Designing a minibinder against para-nitrobenzyl esterase

A phenylalanine presents its aromatic ring from a helix of our target, the para-nitrobenzyl esterase of Actinomycetes. It shares the site with leucines, methionines and glycine-rich loops. What kind of binder suits such a surface? All the structures and binding effects discussed here are computed predictions, not measurements.

The target sequence: MPGPFLSSALAGDIGAAIAAELGLRATVDDLAGVEPALLTAAGDSVAAGIAARSRRWGTAAHGSILFAPVVDGEVLPVTPWRALADGAGRGVDLLAGHTRDEHRLFAFLGGVLGRVTPEQAATALSIFAPGRYDLAYPEAGPDRLHELVHSDWLFRMPSLHLAEAQVAGGGRAHLYELAWSAPGMGGVLGACHGLDVPLVFGNLTEGQPAMLLGSPPGAGAAELSAQMRSAWTRFAADGDPGWAGYDTAGRLTRVFDDAAAVVPYPEEASRVLWRGHSFDPLPLLDV

The starting binder, 90 residues long: SEEEKKKRIAKEIENWIDFLFEYFRGPILTSALFALLYLYEKLVGNKKELKEVSEKIIKRLKDNPKEYFPPGVDAEEEIKELEEKFKELQ

Computed backbone of the complex, before any changes:
């Protein structure tokens, strides 16, 4: 999942803010000897106050993005979407996808799940939305709108656009959506961010990822995991995960849920909203 | 049974509490702890147990505030706000 990319200028300003929490400059000389725990604590302090930085950091501050890959013109000369669209991925098969309810875990951790106000939703839409979510999702309340725009901005649309860029560049891509709801926590997390990881690796009963699945995970989790592992191992071996490749005409997508399905991309309303959007590196704003 | 489901959910929430204390710090930690207790109230509904879990969380934070709050964060204010929110659930 590609997520946002930072410009060098923005990454540098974030690094300077973190170093300043320690009374240091953001240089190798100053930072090389710092205990990692102190750097983590400094980063946590900057993250706690990130809202105050929205004038300079823009959507990175609004999205609570402190760390991300940097497009620097050297190691990473352009974004992955640009590179794939220009043909960089022609010799490689791509498997891309996302969960249905990507933002829900973060809404939970942020204390707003089930409690998003109309004002909070309107603010999120004003910052992140490339178009009219109220027209695309006319029945959606504030919690739903807030979840949709955050899920689309950070996860769902970047992954969809990655598959589209690969195909536009003449490469092969396969697309999936995990729509199966995590059964843990009474089911409140839905098909949340990170749910595909334990299902693909099969570590259903142990560790922190398994906490999403409940204890014990039901037979449905095991069956879904077997399907996903089969698809991923087929893809690793043959470049073919077991469903038709993505193209812009059919938009065929494997949906992982209780019942297996291959359908046109199911989040069509969001796809249309984001069709013309460019995921450029996030800039440092000069204010 | 319904009672068995509630006990299982309560145990899952307790495991998440331990996970949060291990891996999260500052306002993210307190926000997520509130979210867990909100779900405890909605899904388990045992007010006495909710109060007990709330008090254990607050004590743990107060006993070692530097462990859970980075420099630059007002730990006393964060803990006070969380404690007030927990009382609203009770």
């Amino acid at each position: 999942m590609p997520g946002p990319f930072l410009s060098s200028a923005l990454a540098g300003d974030i690094g300077a803010a973190i170093a300043a929490e320690l009374g240091l400059r953001a240089t190798v000389d100053d930072l090389a000897g710092v205990e990692p725990a102190l750097l983590t604590a400094a980063g946590d302090s900057v993250a706690a106050g990130i809202a105050a930085r929205s004038r300079r950091w823009g959507t990175a501050a609004h999205g609570s993005i402190l760390f991300a890959p940097v497009v620097d013109g050297e190691v990473l000369p352009v974004t992955p979407w640009r590179a794939l669209a220009d043909g960089a991925g022609r010799g490689v098969d791509l498997l891309a996808g996302h969960t249905r309810d990507e933002h829900r875990l973060f809404a939970f951790l942020g204390g707003v799940l089930g409690r998003v106000t109309p004002e909070q939703a309107a603010t999120a839409l004003s910052i992140f939305a490339p178009g009219r979510y109220d027209l695309a999702y006319p029945e959606a309340g504030p919690d739903r709108l807030h979840e949709l725009v955050h899920s689309d901005w950070l996860f769902r649309m970047p992954s969809l656009h990655l598959a589209e860029a690969q195909v536009a560049g003449g490469g092969r891509a396969h697309l999936y959506e995990l729509a199966w709801s995590a059964p843990g926590m009474g089911g409140v997390l839905g098909a949340c961010h990170g749910l595909d990881v334990p299902l693909v690796f099969g570590n259903l009963t142990e560790g922190q990822p398994a906490m999403l699945l409940g204890s014990p995970p039901g037979a449905g989790a095991a069956e879904l995991s077997a399907q996903m592992r089969s698809a991923w191992t087929r893809f690793a071996a043959d470049g073919d995960p077991g469903w038709a490749g993505y193209d812009t005409a059919g938009r065929l997508t494997r949906v992982f849920d209780d019942a297996a399905a291959v359908v046109p991309y199911p989040e069509e309303a969001s796809r249309v909203l984001w069709r013309g959007h460019s995921f450029d590196p996030l800039p440092l704003l000069d204010v | 049974s319904e009672e068995e489901k509630k006990k299982r959910i309560a145990k899952e929430i307790e495991n998440w509490i331990d996970f949060l204390f291990e891996y999260f710090r500052g306002p993210i930690l307190t926000s997520a702890l509130f979210a867990l207790l909100y779900l405890y109230e909605k899904l388990v509904g045992n007010k006495k147990e909710l109060k007990e879990v709330s008090e254990k969380i607050i004590k743990r934070l107060k006993d070692n505030p530097k462990e859970y709050f980075p420099p630059g964060v007002d730990a006393e204010e964060e803990i006070k706000e969380l404690e007030e929110k927990f009382k609203e659930l009770q």

In the starting model, the binder's first helix lies against target Met185, Gln208, Met211 and Leu212, while its second covers target Phe108, Leu109, Gly110, Arg115 and Val188. Each mutant is made from, and compared with, the best design so far, which we call the parent sequence.

What happens if we change leucine 20 to arginine, in the binder's first helix?

Prediction: The effect is negative, and the edit is dropped. Leu20 only grazes target Leu109, and the mutant cannot be placed reliably on the target. A charged side chain may be unwelcome beside that nonpolar residue.

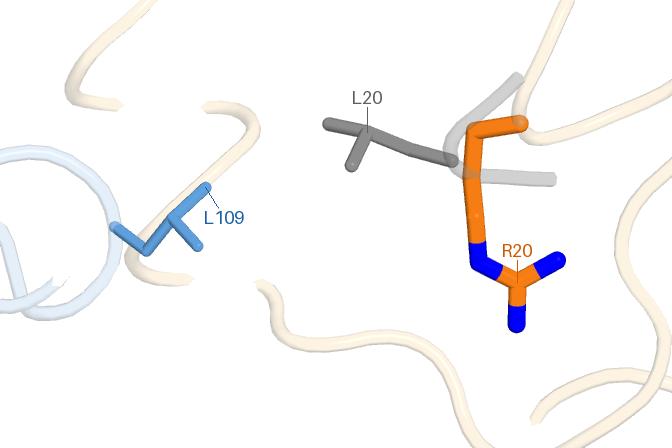
Leucine 20 to arginine, with the old side chain in gray, the new one in orange and target Leu109 in blue. These views use one predicted model apiece and draw its polar contacts as dashes; the text goes by what most predictions agree on, which may be fewer bonds.

And what of leucine 20 to proline?

Prediction: This edit has a strongly negative effect, so Leu20 stays. Again no dependable complex emerges. Proline lacks the backbone amide hydrogen that a helix uses for hydrogen bonding, so a distorted first helix is a likelier cause than losing a faint contact with target Leu109.

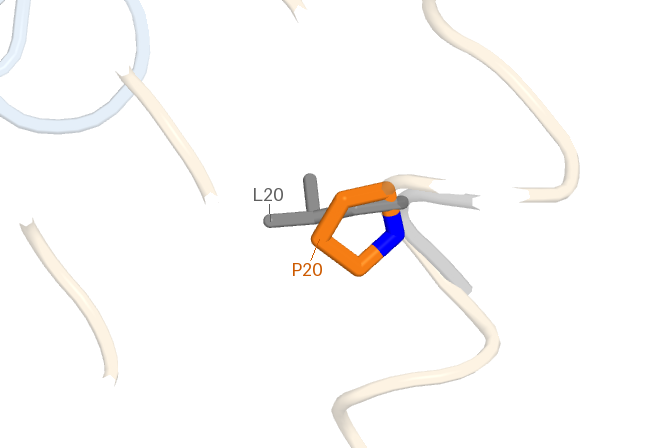
Leucine 20 to proline, with the old binder superimposed on the new pose and no target residue near enough to draw.

How does leucine 39 to valine fare, in the binder's second helix?

Prediction: The effect is neutral, and the parent sequence stands. Leu39 touches target Phe108 and Val188, whereas the shorter valine reaches only Val188. Binder Trp16 picks up contacts with target Phe108 and Leu189, which may compensate.

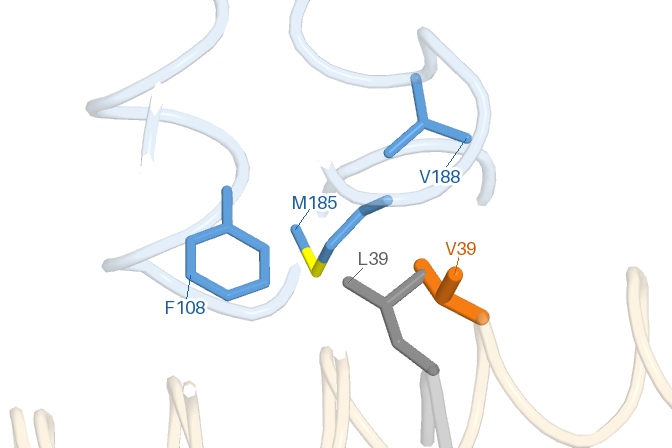
Leucine 39 to valine, beside target Phe108, Met185 and Val188.

What would you expect from phenylalanine 34 to tyrosine, in the same helix?

Prediction: It comes out neutral and is not kept. Either ring rests against target Arg115, suggesting that the added hydroxyl contributes little.

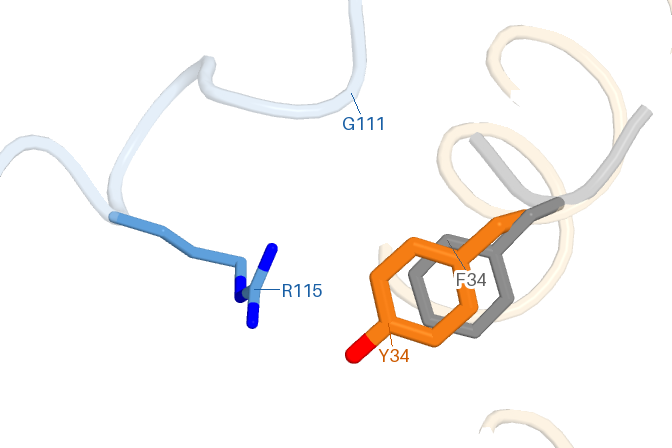
Phenylalanine 34 to tyrosine, with target Gly111 and Arg115.

Back in the first helix, what does tryptophan 16 to isoleucine do?

Prediction: A large negative effect follows, and Trp16 is retained. Its broad ring system nestles against target Met185, Met211 and Leu212, while the mutant's placement is uncertain. A smaller, branched side chain probably cannot span this hydrophobic patch.

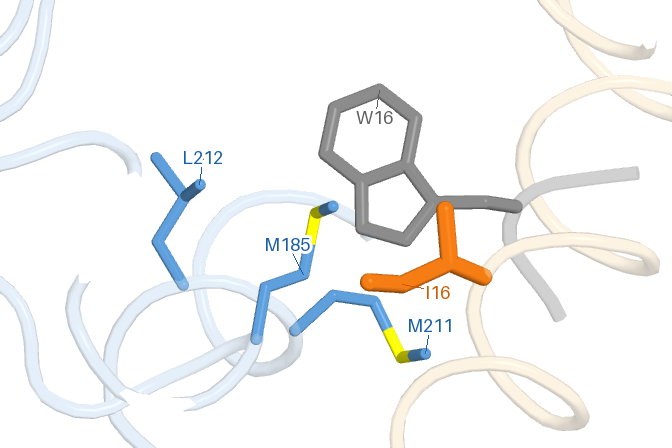
Tryptophan 16 to isoleucine, with target Met185, Met211 and Leu212.

What if the edit is tryptophan 16 to phenylalanine?

Prediction: Here the effect is neutral, leaving the parent sequence unchanged. Phe16 keeps target Met185 and Met211 and trades Leu212 for Phe108. Elsewhere, binder Ala32 loses its backbone hydrogen bond to target Leu109, and binder Leu39 loses touch with Phe108. Set beside isoleucine, this suggests that position 16 needs an aromatic ring, a good partner for methionine sulfur.

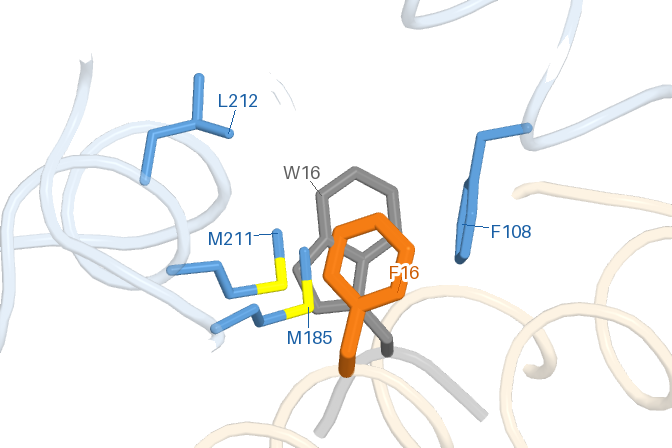
Tryptophan 16 to phenylalanine, among target Phe108, Met185, Met211 and Leu212.

One helical turn along, how about phenylalanine 19 to valine?

Prediction: The effect is negative, so Phe19 remains. Its ring lies against target Gln208 and Met211, and with valine there is no trustworthy model of the complex. Valine's shorter reach and weaker preference for helices could both contribute.

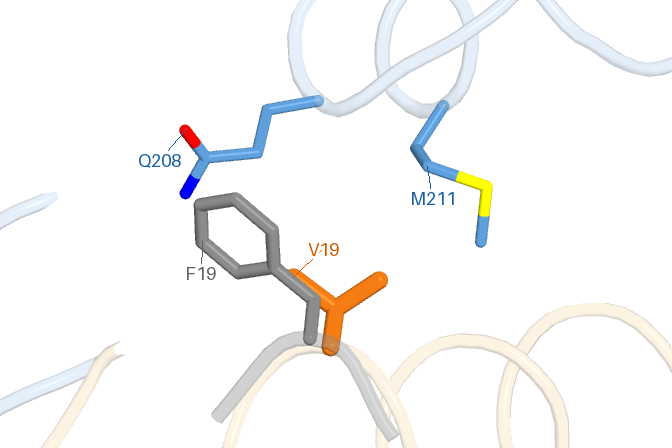
Phenylalanine 19 to valine, near target Gln208 and Met211.

What follows from changing proline 70 to alanine, in a binder loop?

Prediction: The result is neutral, and the edit is set aside. Pro70 contacts target Asp44, while alanine merely brushes target Ala41 and Ser45. The proline's contact therefore seems dispensable.

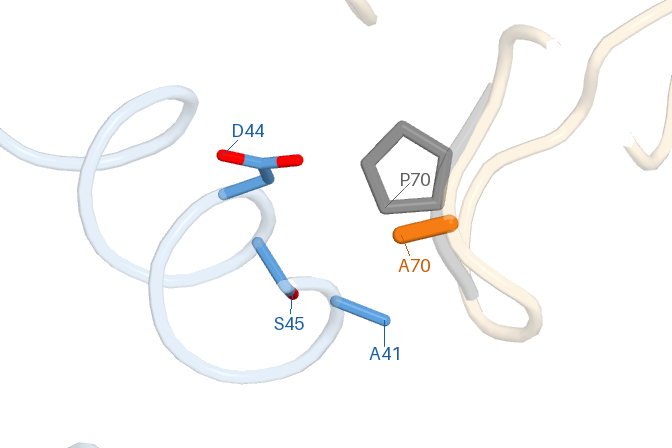
Proline 70 to alanine, with target Ala41, Asp44 and Ser45.

In the second helix, what comes of alanine 32 to glycine?

Prediction: The effect is strongly positive, and this mutant becomes the parent sequence. Ala32 both presses against target Leu109 and forms a backbone-to-backbone hydrogen bond with it. Glycine keeps just the bond. New contacts join binder Trp16 to target Leu105, binder Leu20 to target Leu109, and binder Leu39 to target Met185. Glycine usually costs helix stability, but here removing a methyl group may let the binder settle more snugly.

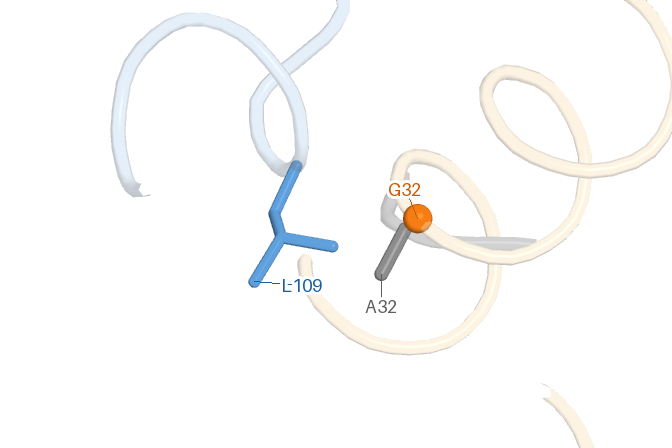
Alanine 32 to glycine, next to target Leu109.

How does the binder respond to asparagine 15 to serine, in its first helix?

Prediction: This one is negative, and Asn15 stays. Both side chains only skim target Met211, and the mutant even gains contacts from binder Phe24 to target Leu109 and from binder Leu39 to target Val188. The contacts do not explain the result.

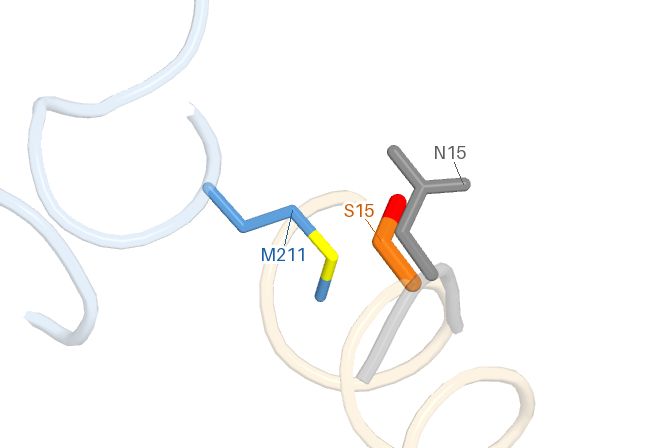
Asparagine 15 to serine, beside target Met211.

What do you make of alanine 35 to serine, in the second helix?

Prediction: A large positive effect carries Ser35 into the parent sequence alongside Gly32. Serine preserves alanine's contact with target Phe108 and adds a hydrogen bond to that residue's backbone. Binder Ile13, Trp16 and Phe24 gain contacts with target Met185, Phe108 and Leu109, respectively. Meanwhile binder Leu20 parts from target Leu109, and binder Tyr23 loses its packing and hydrogen bond with target Gln208. The likely benefit is a hydroxyl that satisfies a backbone group while adding little bulk.

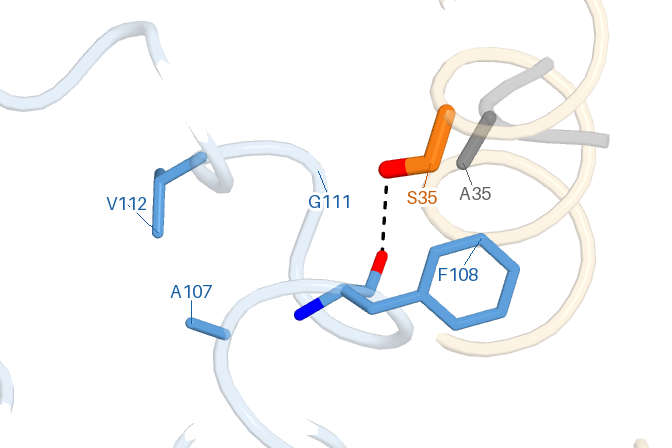
Alanine 35 to serine, with target Ala107, Phe108, Gly111 and Val112.

A turn further on, what does leucine 39 to phenylalanine bring?

Prediction: Its effect is positive, and Phe39 joins the parent sequence. Leucine at this stage touches target Phe108, Met185 and Val188, and the ring exchanges Met185 for Leu113. Binder Ile9 now meets target Gly186, and binder Tyr38 hydrogen-bonds to the backbone of target Gly114. Since valine was neutral in an earlier parent sequence, the gain may reflect the ring's particular reach more than a steady reward for size.

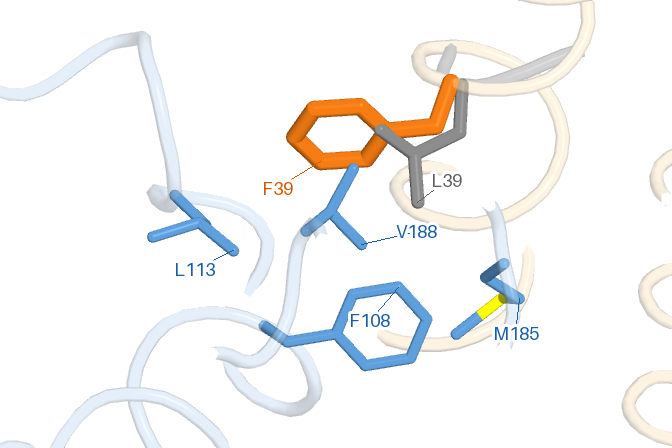
Leucine 39 to phenylalanine, among target Phe108, Leu113, Met185 and Val188.

Staying in that helix, what happens with leucine 36 to tryptophan?

Prediction: The effect is strongly negative, so Leu36 is kept. Leucine sits against target Phe108, and tryptophan touches both Phe108 and Met185. The added contact does not account for the loss, though the bulky ring may crowd the interface or the binder's own core.

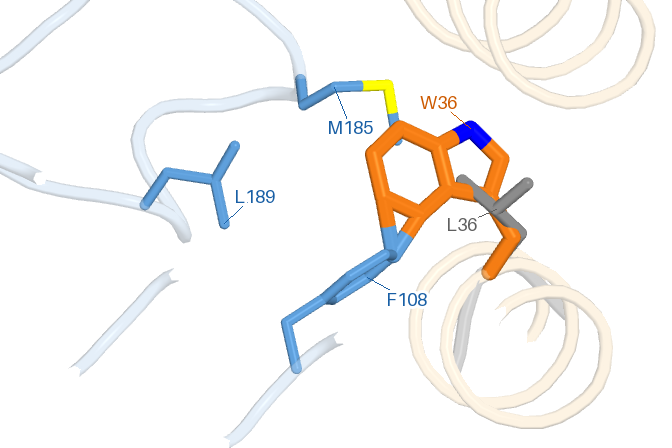
Leucine 36 to tryptophan, with target Phe108, Met185 and Leu189.

And leucine 43 to tyrosine, further along the second helix?

Prediction: We get a negative effect, and the parent sequence holds. Leu43 lightly brushes target Met185 and Val188, whereas tyrosine makes firmer contact with Val188 alone. Perhaps its larger, polar-tipped ring fits this nonpolar spot poorly.

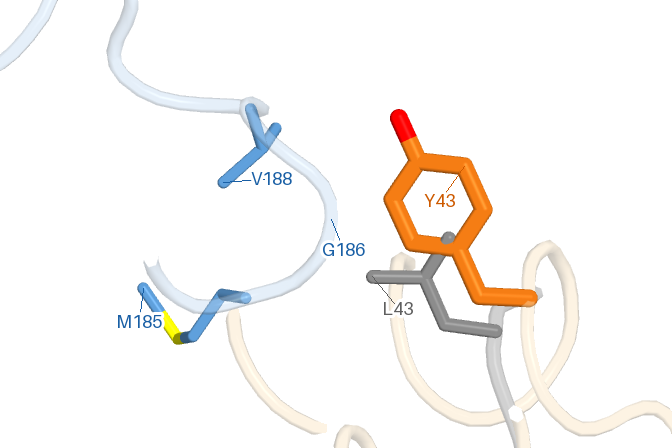
Leucine 43 to tyrosine, near target Met185, Gly186 and Val188.

What is the effect of tyrosine 38 to phenylalanine, also in the second helix?

Prediction: It is neutral, and Tyr38 stays. Phenylalanine gives up the hydrogen bond to the backbone of target Gly114, but lies against that glycine and still contacts target Arg115. Binder Asn15 also comes to rest on target Met211. Either the bond is worth little or the new packing offsets its loss.

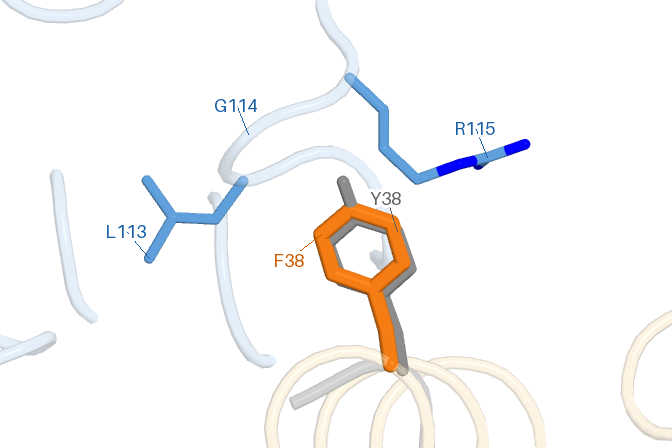
Tyrosine 38 to phenylalanine, with target Leu113, Gly114 and Arg115.

The best design overall combines alanine 32 to glycine, alanine 35 to serine and leucine 39 to phenylalanine. Relative to the start, the predicted effect is strongly positive, and the interface is modelled with confidence.

Its sequence: SEEEKKKRIAKEIENWIDFLFEYFRGPILTSGLFSLLYFYEKLVGNKKELKEVSEKIIKRLKDNPKEYFPPGVDAEEEIKELEEKFKELQ

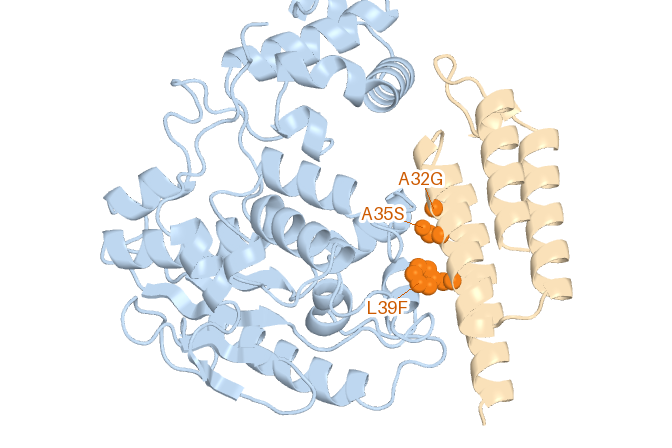
The whole final complex, with the target in pale blue, the binder in pale orange and the side chains that differ from the start as orange spheres.

So what does this target want from a binder? The predictions favor a second helix with small residues facing target Phe108 and Leu109: glycine at binder position 32, bonded backbone to backbone, and serine at 35, hydrogen-bonded to the target's main chain. Next to these they favor leucine at 36 and phenylalanine at 39, whose ring reaches target Phe108, Leu113 and Val188. At binder positions 34 and 38, either phenylalanine or tyrosine serves against target Arg115.

On the first helix, the predictions favor aromatic rings against the target's methionines, with tryptophan or phenylalanine at 16 and phenylalanine at 19. The final model also has hydrogen bonds from binder Glu12 to the backbone of target Met185 and from binder Tyr23 to target Gln208, though no mutant tests them. The binder residues to avoid, by these predictions, are above all isoleucine at 16, proline at 20 and tryptophan at 36, followed by serine at 15, valine at 19, arginine at 20 and tyrosine at 43.